The site considered here, on a DUF4258 domain-containing protein from Thermoproteaceae, poses a problem of mixed chemistry. Its helices and strands place arginines and lysines among aromatic and aliphatic side chains, so a binder must cover nonpolar surface without leaving charged groups deprived of both water and a partner.

The target sequence is: MCELTFHAEQRLRLRIYELKSSGVCIDDFEQEIIKAIEHACNGEYVNARNNQRILCMPINKCSNVMVIIIYTPIKYNGKKIKIITVIPTTKDKTIKRYCNYYKS

The starting design, a 79-residue minibinder, is: QKEIDEILSKIKNILAEAKKNGPDAPEKLFKKYMKLAKELLDLVESGKVDAKDISKITDLLDDIEELMFDFFFTYFIYQ

Computed backbone of the complex, before any changes:
Amino acid sequence: MCELTFHAEQRLRLRIYELKSSGVCIDDFEQEIIKAIEHACNGEYVNARNNQRILCMPINKCSNVMVIIIYTPIKYNGKKIKIITVIPTTKDKTIKRYCNYYKS
Amino acid sequence: QKEIDEILSKIKNILAEAKKNGPDAPEKLFKKYMKLAKELLDLVESGKVDAKDISKITDLLDDIEELMFDFFFTYFIYQ
């Protein structure tokens, strides 16, 4: 299984609170974020830079929300994929920063 | 409210210092950032923070993270 850093846990909690309190998404969407984390734990990514892999997955229940996951491959630590940050966001600047680097 | 404004001011100072130092002083900034981020999380979960202020906080944290991404990444791995 896959481990989140303390930072990734903090960012995720803040971002979920932000989305819920701003009214961007009122549905229960935490399970879709967990699914995205599992995809990253299985080695999925859409971008890579330096020794970092980046997965971007839209949330089905919140069409304007992209879940961005930055992780390091197992090779770097010799054991497990480590999730460095999890960013569920609606901010176009952030999405372009991480998700548009490689057009599919 | 006033606690949030104080924390936001401290985060803005970290951003300004990070822009000034770049990769040269990141461990000190990383530790300050982590401490302030924990304080913000505690306040947010207490229910005292408006949605508008949460968005400002996350915008600042995004800017700090992008500026220091490679160096913060290394510290996150080796905690």

The binder meets the target through its second and third helices, and each candidate mutates the best design so far. All structures and binding effects are computed, and only experiment could confirm them.

In silico, the mutations L41->I and T58->Y should sharply lower affinity for the target. Binder L41 originally rests against target Q10, R13 and L14, while binder T58 hydrogen-bonds to target E18 and K91. The candidate cannot be placed reliably. Crowding by tyrosine and the altered branching of isoleucine are both plausible causes.

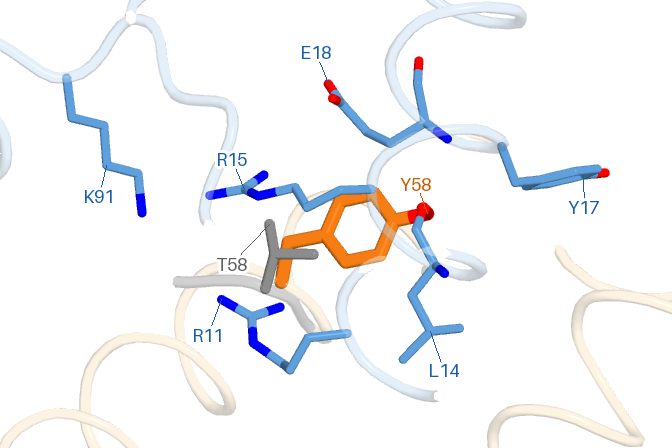
T58->Y near target R15, E18 and K91, with the old side chain gray, the new one orange and target residues blue. Each close-up shows one of several predicted models, with close polar atoms joined by dashes; the text goes by what most predictions agree on, which may be fewer bonds.

With K38->Y, L61->M, D62->E and F69->L, predicted affinity declines steeply relative to the starting design. Binder K38 and L61 only graze the target beforehand, whereas D62 pairs with target R11 and R15, and F69 lies against target I70. No dependable complex emerges to show which mutation is responsible.

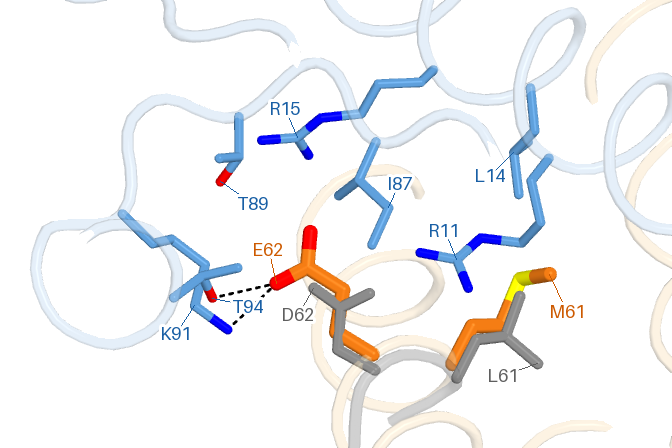
D62->E and L61->M beside target R11, L14 and R15.

The I54->W mutant is classed by prediction as affinity-reducing. On the third helix, binder I54 fits against target Y17 and E18. Tryptophan leaves the binding geometry uncertain, which suggests that an indole is too large for this space.

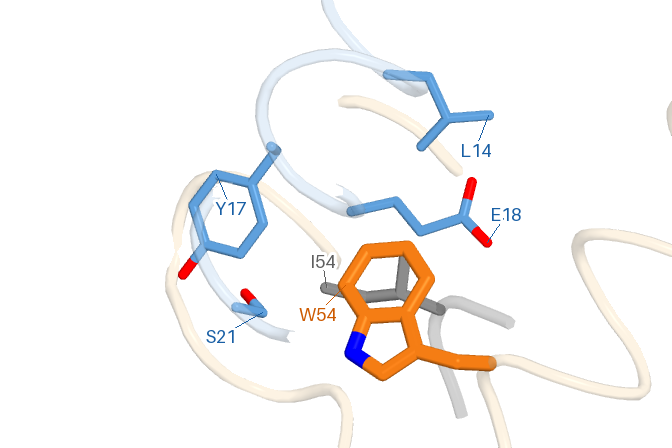
I54->W among target L14, Y17, E18 and S21.

In silico, A37->I, L61->F, E66->K and F71->T together should raise affinity. Binder I37 reaches target Q10, R11 and L14, where alanine makes no lasting contact, and F61 turns a glancing approach to target R11 and L14 into packing. Binder K66 gives up the salt bridge to target R97 but lies against R97 and Y98, while position 71 stays out of contact. Better filling around target R11 and L14 probably explains the gain, although no mutation is isolated. All four are carried forward.

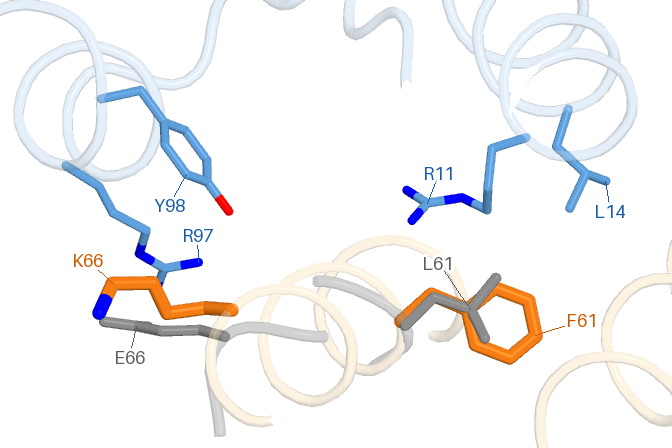
E66->K and L61->F with target R11, L14, R97 and Y98.

The candidate bearing V44->I, D63->R, E65->L and I77->Y falls far below the best design so far in computed affinity. Binder D63 normally pairs with target K93 and R97, and E65 hydrogen-bonds to target T85; V44 meets target Y17, and I77 target T72 and K82. No credible arrangement replaces these contacts, perhaps because removing acids and adding arginine is costly against a basic surface.

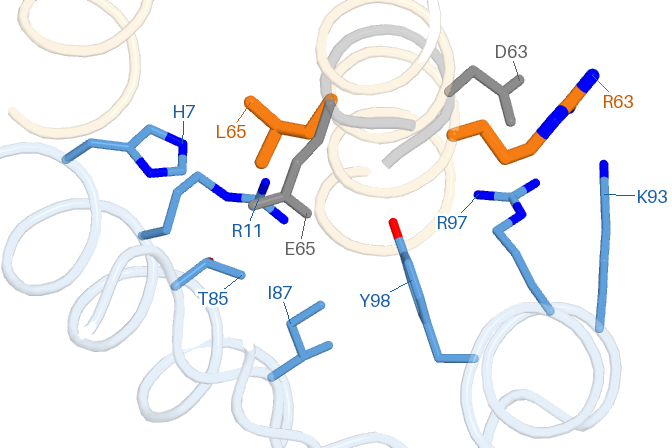
E65->L and D63->R, laid onto the earlier design's pose, near target H7, T85, K93 and R97.

The double mutant F73->N, F76->T is predicted to be affinity-neutral. Both binder rings touch target I84 and other residues, and neither polar replacement keeps a stable contact. A new salt bridge from binder D70 to target R97 and packing of binder F69 against target Y98 may compensate. The phenylalanines are retained.

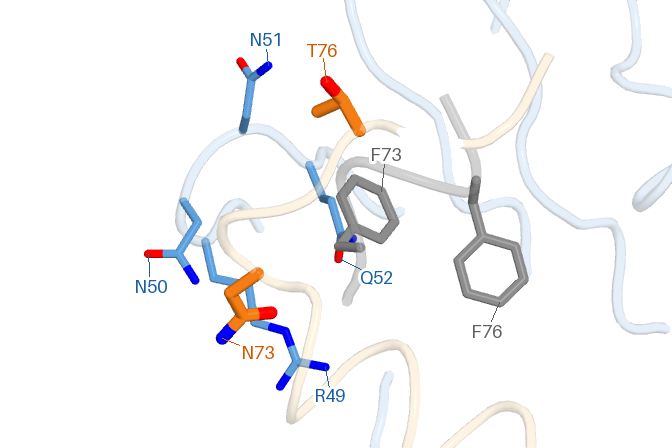
F73->N and F76->T near target R49, N50, N51 and Q52, with the old binder laid onto the new pose.

F69->D is expected to lower affinity greatly. Binder F69 covers I70, I84 and T85 on the target's strands, and the aspartate candidate finds no convincing placement. A carboxylate presumably forfeits that packing and pays to shed water beside a largely nonpolar patch.

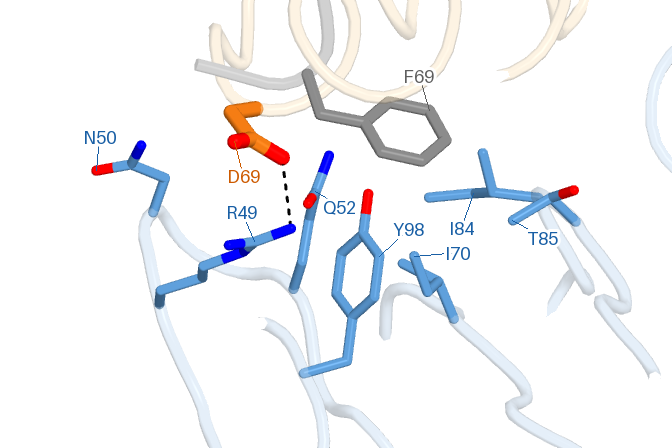
F69->D facing target Q52, I70, I84 and T85.

The T74->L candidate's modelled affinity is on par with the best design so far. Neither side chain engages the target persistently, so the added hydrophobic surface apparently has nothing to cover. Threonine stays.

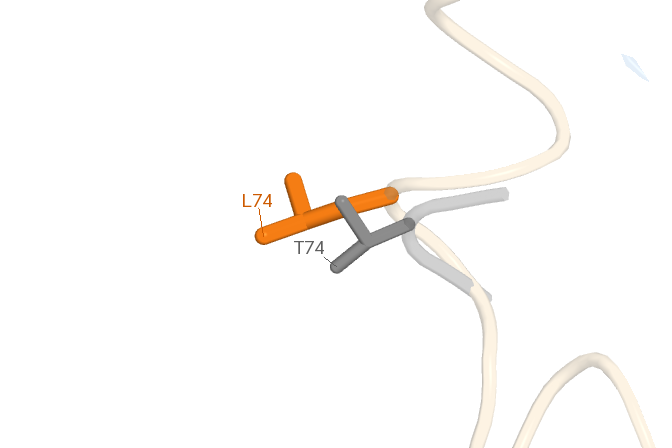
T74->L, with no target residue close enough to be drawn.

The mutation T58->N is computed to be affinity-enhancing. Threonine hydrogen-bonds to target E18 and K91. Asparagine lets go of K91, keeps E18, and adds hydrogen bonds to target R11 and the backbone of L14. Its amide, with separate donor and acceptor groups, seems better able to reach the polar atoms along this target helix. N58 is carried forward.

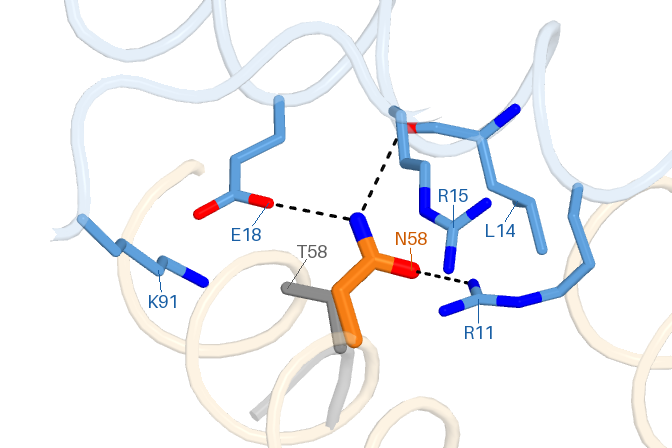
T58->N amid target R11, L14, R15, E18 and K91.

In silico, Y33->F with F61->Y should lower affinity severely. Binder Y33 hydrogen-bonds to target H7, and binder F61 sits against target R11 and L14. The candidate has no trustworthy pose, so the cost could come from deleting a bonded hydroxyl, from pushing a new one into a packed region, or from both.

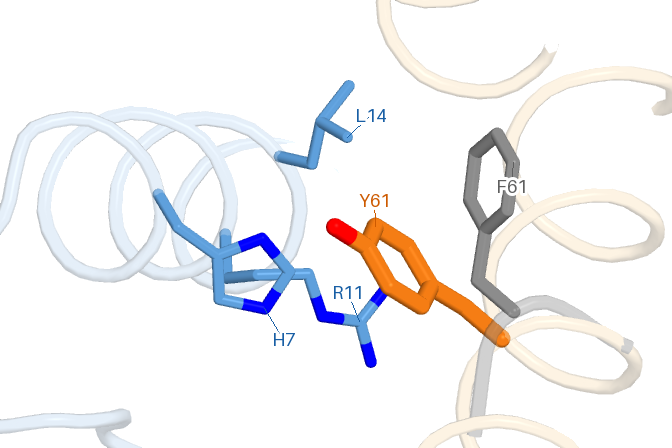
F61->Y next to target H7, R11 and L14.

For L41->Y, A51->I, F76->P and Q79->F, predicted affinity drops far below the best design so far. The binder shifts: Y41 meets target F6 and Q10, abandoning leucine's contacts with R13 and L14, and binder Y33 loses target H7. Binder I51 extends its packing to target Y17 and E18, but P76 disengages and F79 makes only fleeting contact. An oversized ring at 41 and a proline within a helix could each contribute.

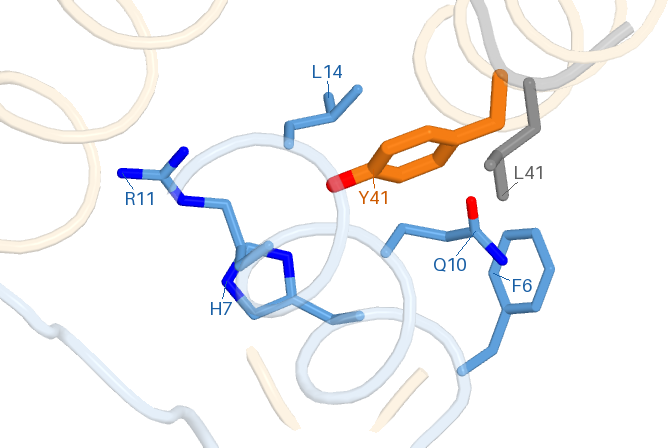
L41->Y near target F6, Q10 and L14, with the old binder laid onto the new pose.

The combination E65->D, F69->R, F73->W and Y78->W is modelled as affinity-reducing. Binder R69 leaves the strand patch occupied by phenylalanine and approaches the like charge of target R49, a likely penalty. In the displaced complex, binder D65 still bonds to target H7 and T85, W73 loses contact, and W78 exchanges target Y76 for T5 and K82.

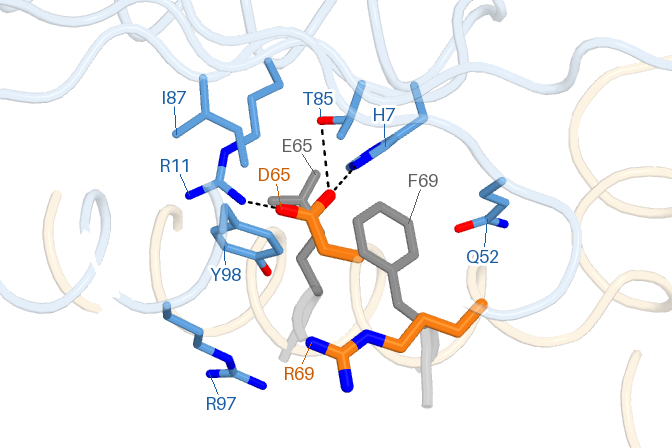
E65->D and F69->R with target H7, R11, Q52 and T85.

Together, Y33->E, M34->R, L41->G and V49->A are expected to weaken binding greatly. Binder E33 and R34 largely relinquish target H7, and G41 scarcely reaches target R13 and L14. Binder A49 keeps its backbone hydrogen bond to target Y17 but loses its packing. The simplest reading is that too much contact along the second helix is stripped away.

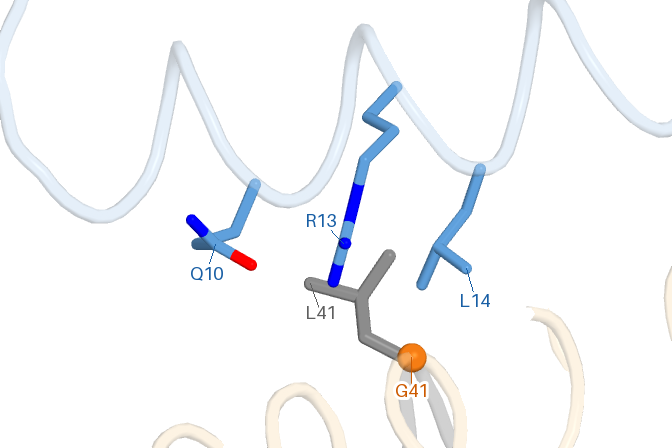
L41->G opposite target Q10, R13 and L14.

In silico, the affinity of the K35->R, K66->Y candidate improves over the best design so far. Binder K66 at this stage touches only target R97, whereas tyrosine lies against both R97 and Y98. An aromatic ring suits an arginine neighbour and avoids lysine's like charge. Position 35 makes no regular contact with either residue in place, so Y66 is the likelier contributor. Both mutations are carried forward.

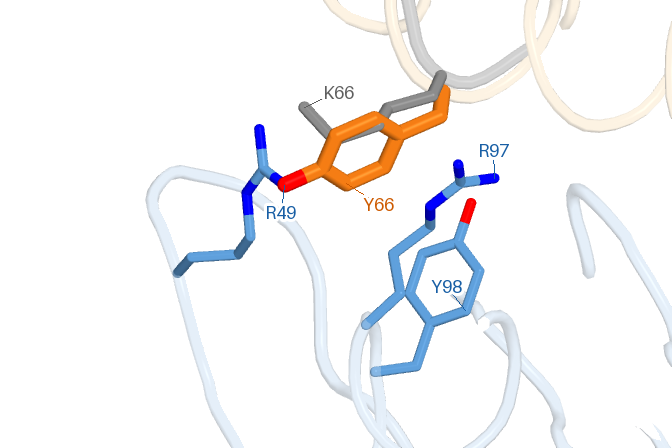
K66->Y beside target R49, R97 and Y98.

The mutant carrying V44->I, E45->S, D62->E and Q79->N is predicted to be affinity-reducing. Binder I44 still touches target Y17, but S45 loses the salt bridge to target R13. The longer E62 trades target R11 and R15 for T94 and R97, and binder N79 loses glutamine's bond to the backbone of target H7. The new polar contacts apparently do not repay those lost.

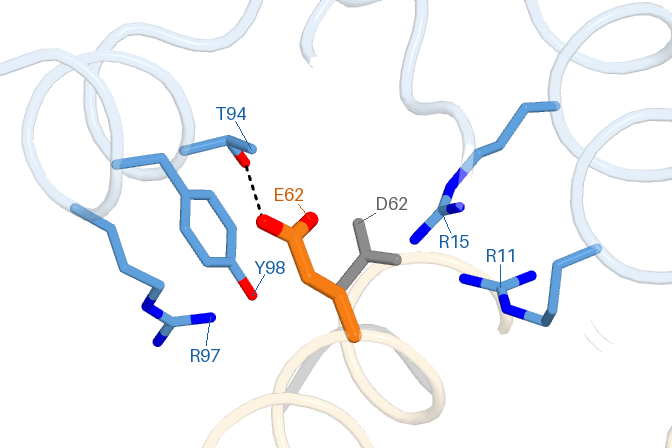
D62->E among target R11, R15, T94 and R97.

In silico, K38->I and D70->I should lower affinity. Binder position 38 contacts target F6 either way. At binder position 70, packing and a backbone hydrogen bond replace the salt bridge to target R49, suggesting that this arginine is better served by a countercharge.

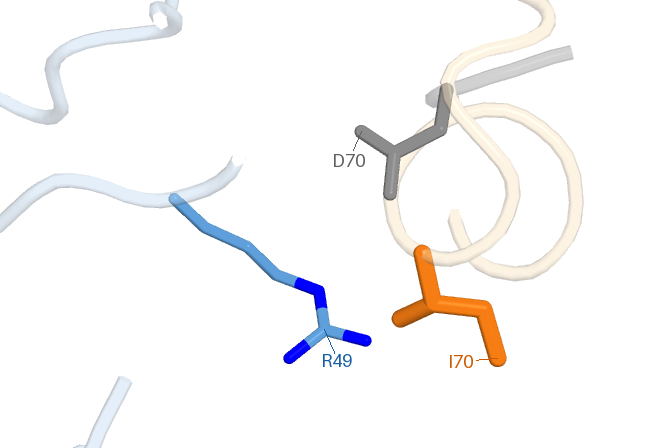
D70->I near target R49, with the old binder laid onto the new pose.

With N21->G and Y78->L, computed affinity is level with the best design so far. Binder position 21 lies in a loop outside the interface, and leucine at 78 gives up a contact with target Y76 that appears to matter little. Neither mutation is kept.

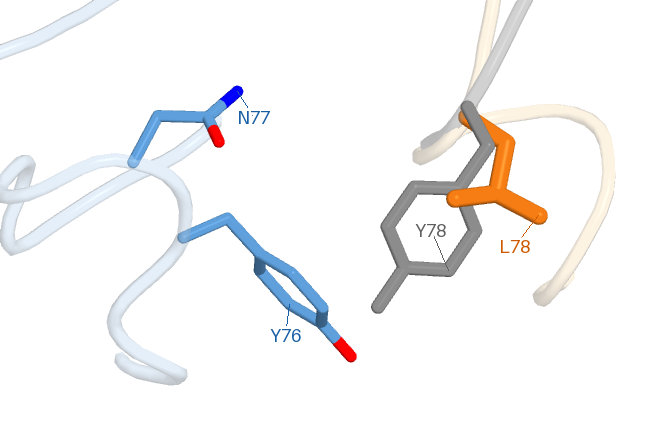
Y78->L near target Y76 and N77.

The Y66->D mutant is classed computationally as affinity-reducing. Aspartate forms a salt bridge with target R97, but the ring's packing against R97 and Y98 disappears, as does the pairing of binder D63 with target K93. This single mutation suggests that covering the surface here is worth more than matching its charge.

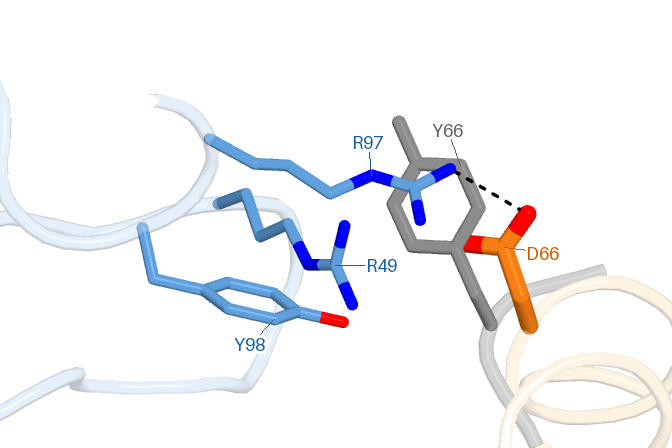
Y66->D with target R49, R97 and Y98.

The overall best design carries K35->R, A37->I, T58->N, L61->F, E66->Y (by way of lysine) and F71->T. Its interface is modelled with confidence, and it is predicted to bind far better than the starting design.

Its sequence is: QKEIDEILSKIKNILAEAKKNGPDAPEKLFKKYMRLIKELLDLVESGKVDAKDISKINDLFDDIEYLMFDTFFTYFIYQ

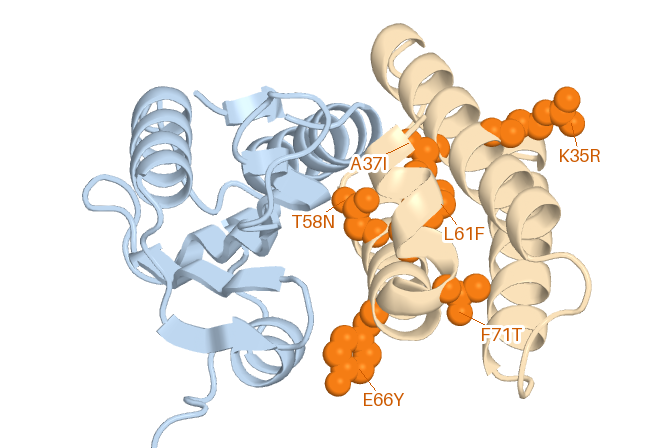
The whole final complex, with the target pale blue, the binder pale orange and side chains that differ from the start as orange spheres.

The predictions favor a binder that fits closely along the target helix running from F6 to S21. Binder Y33 and M34 meet target H7, while I37, L41 and F61 supply nonpolar bulk around target Q10, R11 and L14. Most of these assignments rest on grouped mutations. Single mutations give firmer support to isoleucine over tryptophan at 54, a hydrogen-bonding asparagine at 58, tyrosine at 66 against target R97 and Y98, and phenylalanine at 69 over target I70 and I84.

Around this packing, the predictions favor keeping acids at binder positions 45, 62, 63, 65 and 70, opposite the target's arginines and K93, and they tolerate some substitutions at 73, 74, 76 and 78. They disfavor candidates with large rings at 41, 54 or 58, a second helix stripped of its packing residues, a charge at 69 or aspartate at 66. Even on this basic surface, a carboxylate is expected to be a poor exchange for a well-placed aromatic ring.